The target was a PqqD family protein from unclassified Theionarchaea, possibly a single domain of it.

Target sequence: MNVSDTDVFKALTELIVMSEEEDGIYLYNFNTGREYTTNNTGKEILELCGDKTVREIAEIMAERHEGDFDFVLQDVKNFFEMVLEAGFVEKGDTE

Starting binder sequence: MSEAEKFIAEKRQEAMLKLAALRRRFKKYVEEGKADEKLEPVVNELLKNVKEVVDEILAYALKNPKEREELVELVDLIIDLAEGEVERLRNM

In silico complex, binder last:
């Protein structure tokens, strides 16, 4: 797992386009030619990222959805691993 | 954000979505047997190059209000030319 609780992720805004859809976000990376469409869960994670750690995102989402924190944390980590590998986000500073 | 920065950012988003839609269209052509999958890297490179040119034009347009409208029209033309090239590649 290349994602830790303390990581902060940021969208690669100069390399990708993101388009809000009814039930998710469409992503396309111009350097790699890869595309991906999230569901509403991934959309929410992307909306929360940028200035929050993985743990903070999971805390917010678990509270919002009355979900089990450990399950939500694992889902958030799995999501970031996928979009990091696909080239839609990068690890930022924790500042 | 200034009105100029907002206008250019909105134009950039519109342009980038049109380019992504062209890539998606080509993928669909391939899936339907209407285009050669070996040309997908060619389409990817085309759209990457067009994206870079569009970004350069819009960066200049942001800094040059007298020429801004003409430069935005140039972006529109470049997107139209990219669409035409994607359609040409489909027919190869």
């Amino acid at each position: 797992m290349n994602v830790s609780d303390t990581d902060v992720f940021k969208a690669l805004t100069e390399l990708i386009v993101m388009s809000e859809e009814e039930d998710g976000i469409y992503l396309y990376n111009f350097n790699t030619g890869r595309e991906y469409t999230t569901n509403n869960t991934g959309k929410e994670i992307l909306e929360l990222c940028g200035d929050k750690t993985v743990r903070e995102i999971a805390e917010i989402m678990a509270e919002r959805h009355e979900g089990d924190f450990d399950f939500v944390l694992q889902d958030v980590k799995n999501f970031f691993e996928m979009v990091l590998e696909a080239g839609f986000v990068e690890k930022g500073d924790t500042e | 954000m200034s009105e100029a920065e907002k206008f250019i950012a909105e134009k950039r988003q519109e342009a980038m979505l049109k380019l992504a839609a062209l890539r998606r269209r080509f993928k669909k052509y391939v899936e339907e047997g209407k285009a050669d999958e070996k040309l997908e890297p060619v389409v990817n490179e085309l759209l990457k190059n067009v994206k870079e040119v569009v970004d350069e034009i819009l960066a200049y347009a942001l800094k040059n209000p007298k020429e801004r409208e003409e430069l935005v029209e140039l972006v529109d033309l470049i997107i139209d030319l990219a669409e035409g090239e994607v359609e040409r590649l489909r027919n190869m």

All structures and binding outcomes described here were computed rather than measured.

The first candidate had glutamine in place of Lys51, in the binder's second helix, and its predicted affinity fell sharply. The lysine had lain against the target's Phe30 and hydrogen-bonded to the backbone of Glu14, both in loops. The variant could not be placed reliably on the target, perhaps because the shorter, uncharged glutamine could not serve both partners.

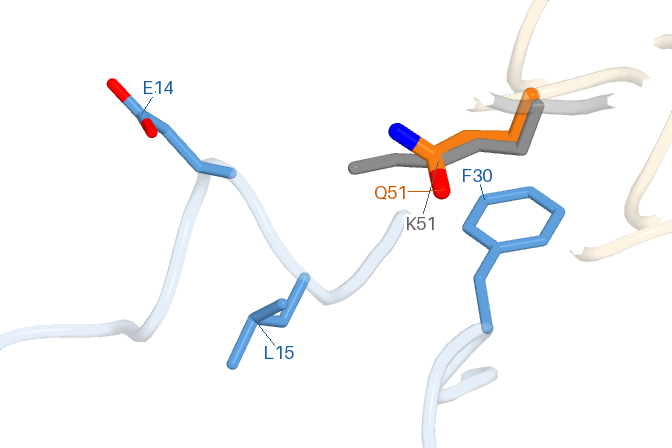
Glutamine in place of binder Lys51 beside target Glu14, Leu15 and Phe30, with the old side chain gray, the new one orange and target residues blue. These views use one predicted model apiece and draw its polar contacts as dashes; the text counts only contacts that most of the models share.

Tyrosines in place of Ala20 and Arg23, in the binder's first helix, produced much tighter predicted binding. Both original residues had touched only the target's Tyr28. Tyr20 spread across the strand residues Val17, Ser19, Tyr26, Tyr28 and Glu35, hydrogen-bonding to the last, while Tyr23 met Tyr28 and Glu35. The binder's Asn44 also gained a hydrogen bond to target Tyr28, and its Leu47 reached target Phe30. The rings probably covered surface that had been left open, although this comparison could not separate their contributions. The candidate became the parent sequence.

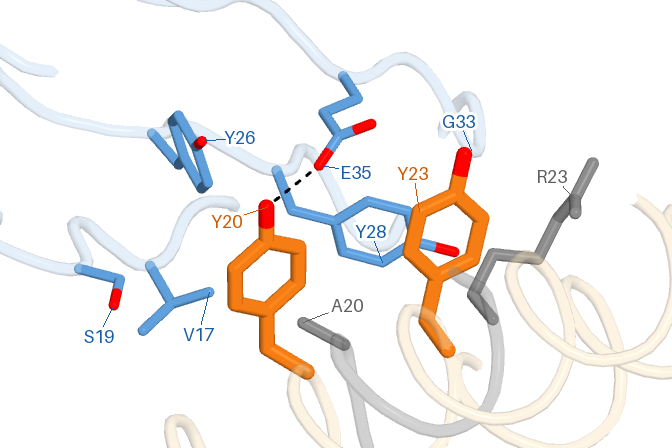
Tyrosines in place of binder Ala20 and Arg23, with target Val17, Ser19, Tyr26, Tyr28 and Glu35.

With lysine in place of Arg12 and tyrosine in place of Leu19, both in the first helix, the binder likely ranked far below the parent sequence. Arg12 had hydrogen-bonded to the backbone of target Thr13 and Glu14, whereas lysine formed a salt bridge with Glu14. Tyr19 kept the leucine's contact with target Phe30, but the binder's Leu47 lost it, and its Asp55 came close to the similarly charged target Glu14. Either mutation could have been responsible.

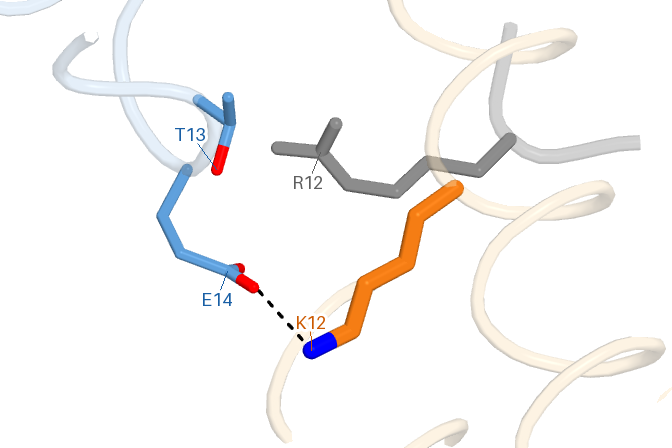
Lysine in place of binder Arg12, with target Thr13 and Glu14.

For the candidate with methionine in place of Gln13 and glutamate in place of Leu19, affinity was estimated to be much lower than that of the parent sequence. Gln13 had only grazed target Val17 and Met18, while Leu19 had rested on Phe30. No dependable binding mode emerged. A carboxylate is a poor partner for an aromatic face, which made the glutamate a plausible but unproven cause.

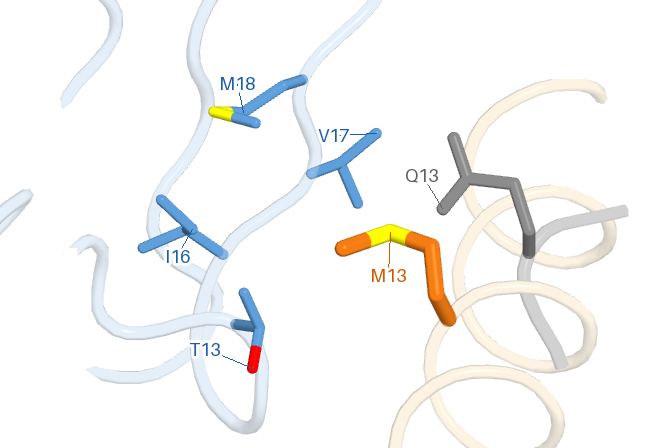
Methionine in place of binder Gln13, with target Thr13, Ile16, Val17 and Met18.

Modelled with phenylalanine in place of Leu47, in the second helix, the design was seemingly a far weaker binder. The new ring still met target Phe30, but the binder's Lys48 lost contact with that residue, and its Lys27 lost a salt bridge to target Glu35. The extra bulk may have shifted a closely fitted helix.

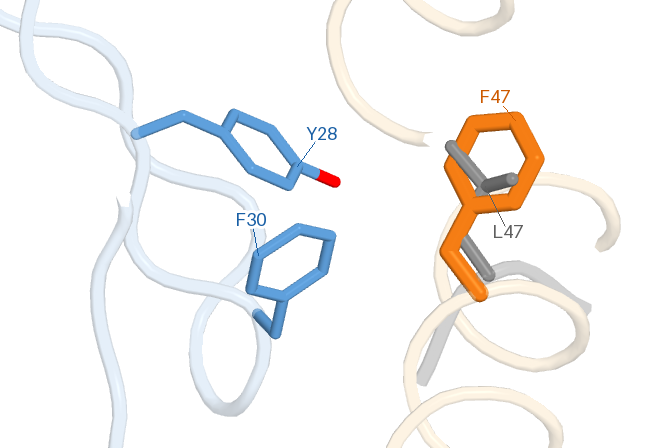
Phenylalanine in place of binder Leu47, with target Tyr28 and Phe30.

Where serine stood in place of Arg12 and valine in place of Lys48, predicted affinity dropped steeply. Serine made no lasting contact with the target loop that arginine had bonded to. Valine only brushed target Tyr28 and Phe30, whereas lysine had lain along Phe30 and Asn31. Both replacements probably lacked reach, and new hydrogen bonds from the binder's Gln13 to the target backbone did not appear to compensate.

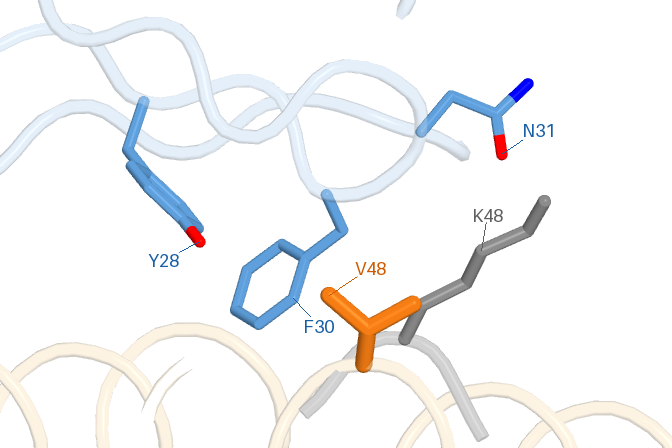
Valine in place of binder Lys48, with target Tyr28, Phe30 and Asn31.

Histidine in place of Arg24, in the first helix, gave much looser predicted binding than the parent sequence. The arginine had lain against target Tyr26, and without it the modelled arrangement became uncertain. Histidine is shorter and mostly neutral, so it may have been ill suited to a tyrosine with acidic neighbours such as the target's Glu21 and Asp23.

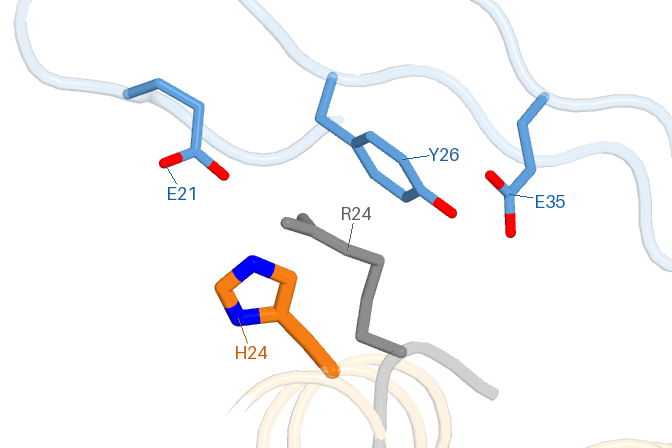
Histidine in place of binder Arg24, with target Glu21, Tyr26 and Glu35.

With glutamine in place of Tyr20 and valine in place of Tyr23, the candidate was predicted to rank well below the parent sequence. Gln20 still touched target Val17 and Tyr28 and hydrogen-bonded to the backbone of Tyr26, while Val23 retained Tyr28. Neither reached target Glu35 as the tyrosines had. Smaller side chains apparently could not replace the aromatic pair's coverage of the strands.

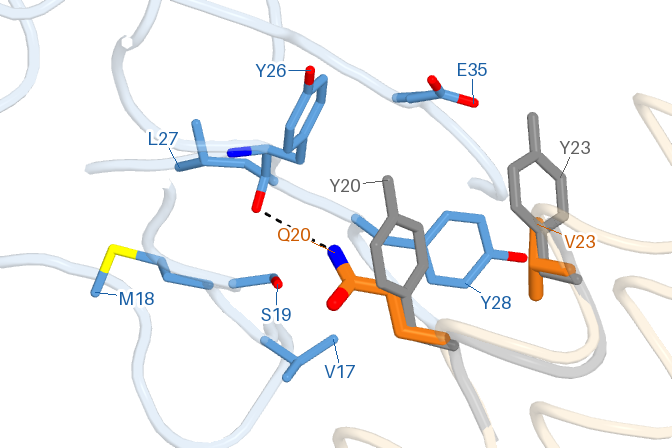
Glutamine and valine in place of binder Tyr20 and Tyr23, with target Val17, Ser19, Tyr26, Tyr28 and Glu35.

The affinity of the candidate with leucine in place of Met16, in the first helix, was estimated to be higher than that of the parent sequence. Leucine sat against target Val17 and Phe30, just as methionine had. The binder's Arg12 gained packing against target Glu14, while its Tyr23 lost touch with target Glu35. These small shifts did not clearly explain the result, though the less flexible leucine may have fitted the hydrophobic patch better. This became the parent sequence, now carrying Leu16, Tyr20 and Tyr23.

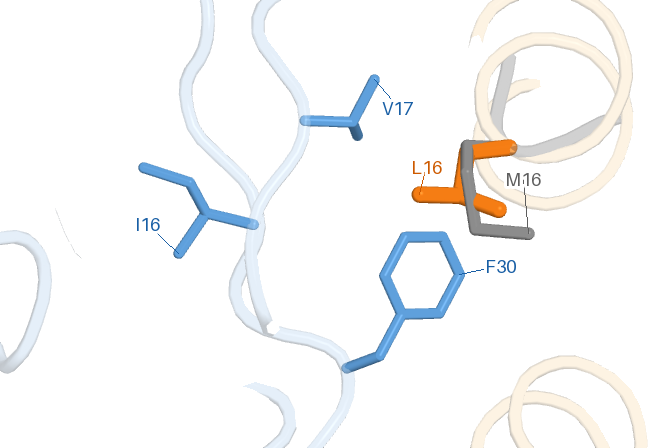
Leucine in place of binder Met16, with target Ile16, Val17 and Phe30.

The candidate with arginine in place of Leu19 appeared, in the model, to be a much weaker binder. Leucine had packed against target Phe30, and the variant had no well-defined position on the target. Together with the earlier tyrosine and glutamate candidates, this lone mutation suggested that the site preferred a nonpolar side chain of moderate size.

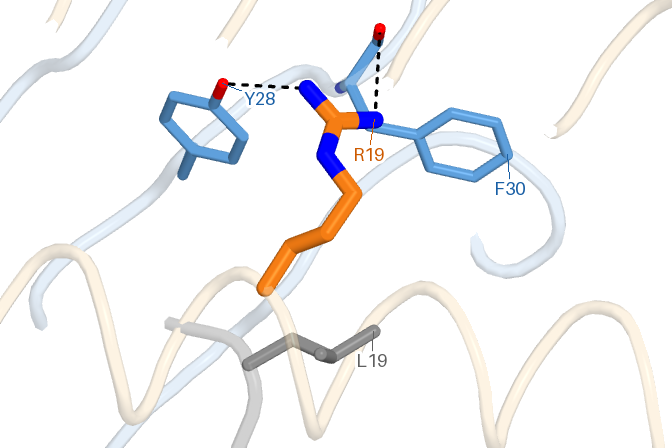
Arginine in place of binder Leu19, with target Tyr28 and Phe30.

When glutamine was put in place of Arg12 and tryptophan in place of Asn44, computed affinity declined greatly. Arg12 had held the backbone of target Thr13 and Glu14, while Asn44, in the second helix, had hydrogen-bonded to target Tyr28 and nestled against Gly33. No trustworthy complex was obtained. Lost hydrogen bonds, crowding by the large indole ring, or both could have accounted for this.

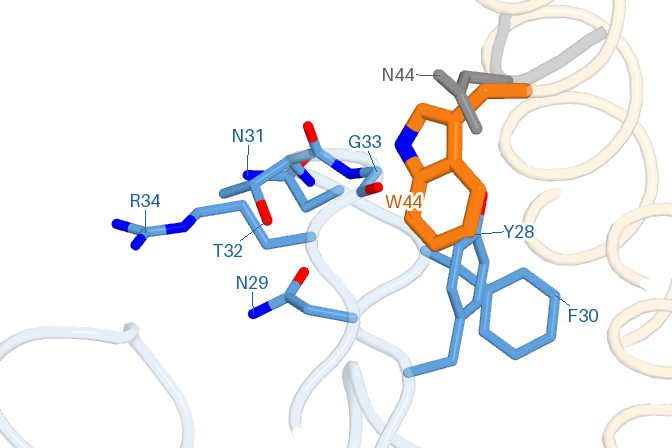
Tryptophan in place of binder Asn44, overlaid on the parent sequence's pose, with target Tyr28, Phe30, Asn31 and Gly33.

Phenylalanine in place of Leu17, in the first helix, led to far looser modelled binding. The ring touched target Val17 and Ser19, as leucine had, but salt bridges from the binder's Arg24 and Lys27 to the target's Asp23 and Glu35 disappeared. The binder's Arg12 gained one with target Glu14, although its Asp55 also approached that acid. The larger side chain may have tilted the helix.

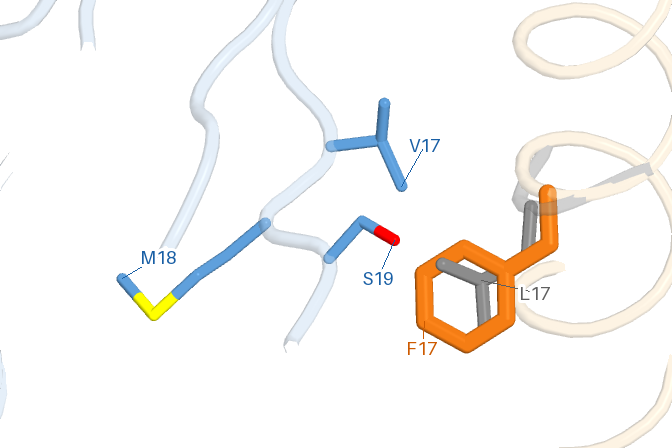
Phenylalanine in place of binder Leu17, with target Val17, Met18 and Ser19.

With leucine in place of Tyr23 and isoleucine in place of Leu47, the binder was expected to fall far behind the parent sequence. Leu23 maintained contact with target Tyr28, but Ile47 no longer held on to Phe30. The binder's Arg12 also lost its backbone hydrogen bonds, as new contacts formed with target Leu15. Isoleucine's different branching may have mattered, but its effect could not be separated from the loss of the tyrosine.

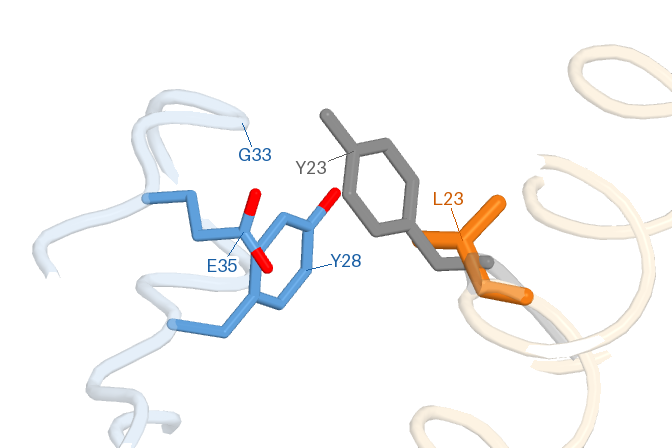
Leucine in place of binder Tyr23, with target Tyr28, Gly33 and Glu35.

Tyrosines in place of Gln13 and Asn44 gave an estimated affinity much below that of the parent sequence. Tyr13 engaged the target more than glutamine had, packing against Val17 and hydrogen-bonding to the backbone of Met18. Tyr44, however, gave up the asparagine's contacts with target Tyr28 and Gly33, and the binder's Arg12 let go of target Thr13 and Glu14. The local gain seemed to be outweighed by these losses.

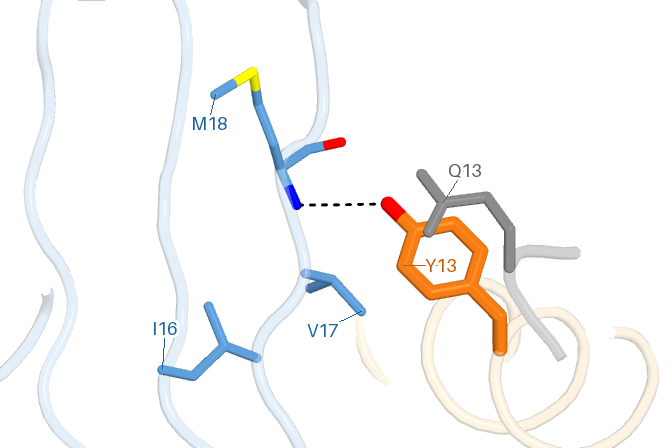
Tyrosine in place of binder Gln13, with target Ile16, Val17 and Met18.

Modelled with glycine in place of Tyr20, the candidate seemed to bind far more weakly. Glycine scarcely reached target Val17, Tyr26 and Tyr28 and could not hydrogen-bond to Glu35 as the tyrosine had. The binder's Leu16 and Leu17 also came away from target Val17. This single mutation supported a central role for Tyr20, although glycine's tendency to loosen helices may have contributed.

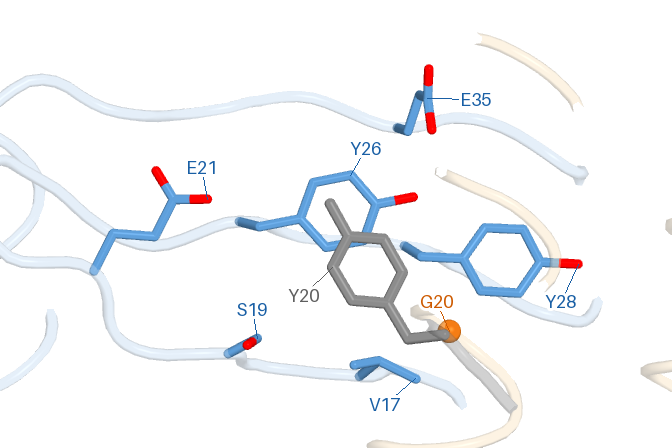
Glycine in place of binder Tyr20, with target Val17, Ser19, Tyr26, Tyr28 and Glu35.

Where glycine in place of Tyr20 was combined with histidine in place of Lys51, predicted affinity fell far below that of the parent sequence. The mutations removed both the ring covering the target's strands and the lysine linking its Glu14 and Phe30, and no convincing complex resulted. Since the glycine alone had been very unfavorable, the histidine's share remained unknown.

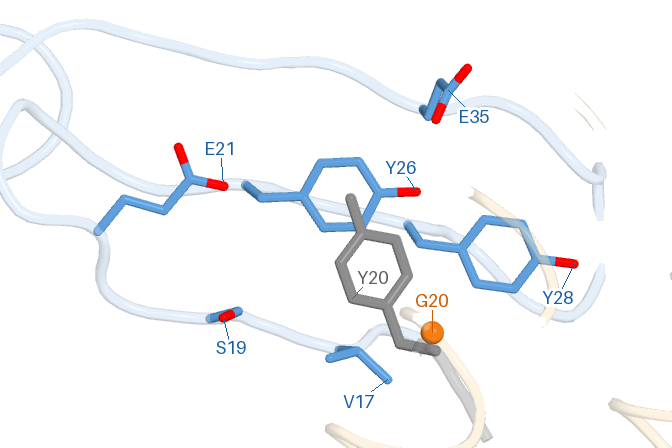
Glycine in place of binder Tyr20 in the double mutant, with target Val17, Ser19, Tyr26, Tyr28 and Glu35.

The best design overall had leucine in place of Met16 and tyrosines in place of Ala20 and Arg23. It was predicted to bind far better than the starting design, with a confidently modelled interface.

Final binder sequence: MSEAEKFIAEKRQEALLKLYALYRRFKKYVEEGKADEKLEPVVNELLKNVKEVVDEILAYALKNPKEREELVELVDLIIDLAEGEVERLRNM

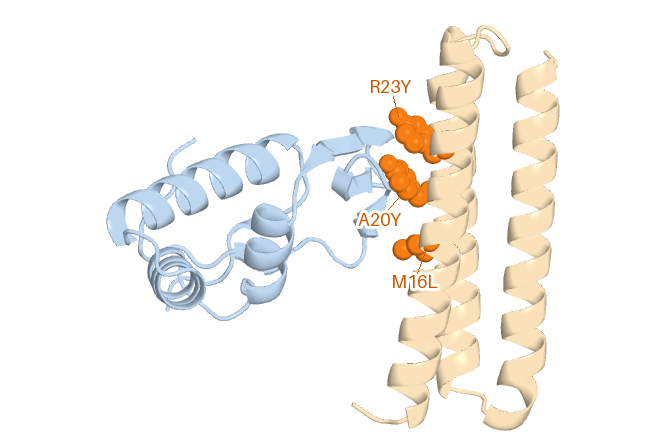
The final complex, with the target pale blue, the binder pale orange and the side chains that differ from the start as orange spheres.

Taken together, the predictions favored a tyrosine at binder position 20, covering the target's strands from Val17 to Glu35 and hydrogen-bonding to the latter. A second tyrosine at position 23 lay against target Tyr28, though it was never tested alone. Around target Val17 and Phe30, the preferred side chain was leucine, at binder positions 16, 17, 19 and 47.

At the margins, the predictions favored long, basic side chains on the binder: Arg24 by target Tyr26 and Asp23, Lys27 by Glu35, and Lys51 between Glu14 and Phe30. The binder's Arg12 at the backbone of target Thr13 and Glu14, Lys48 at Phe30 and Asn31, and compact Asn44 at Tyr28 and Gly33 also appeared worth keeping, although each was changed only in double mutants. The changes to avoid, by these predictions, were phenylalanine at binder positions 17 or 47, charge at 19, loss of the ring at 20, shorter side chains at 24 or 51 and, less certainly, bulky aromatics at 44.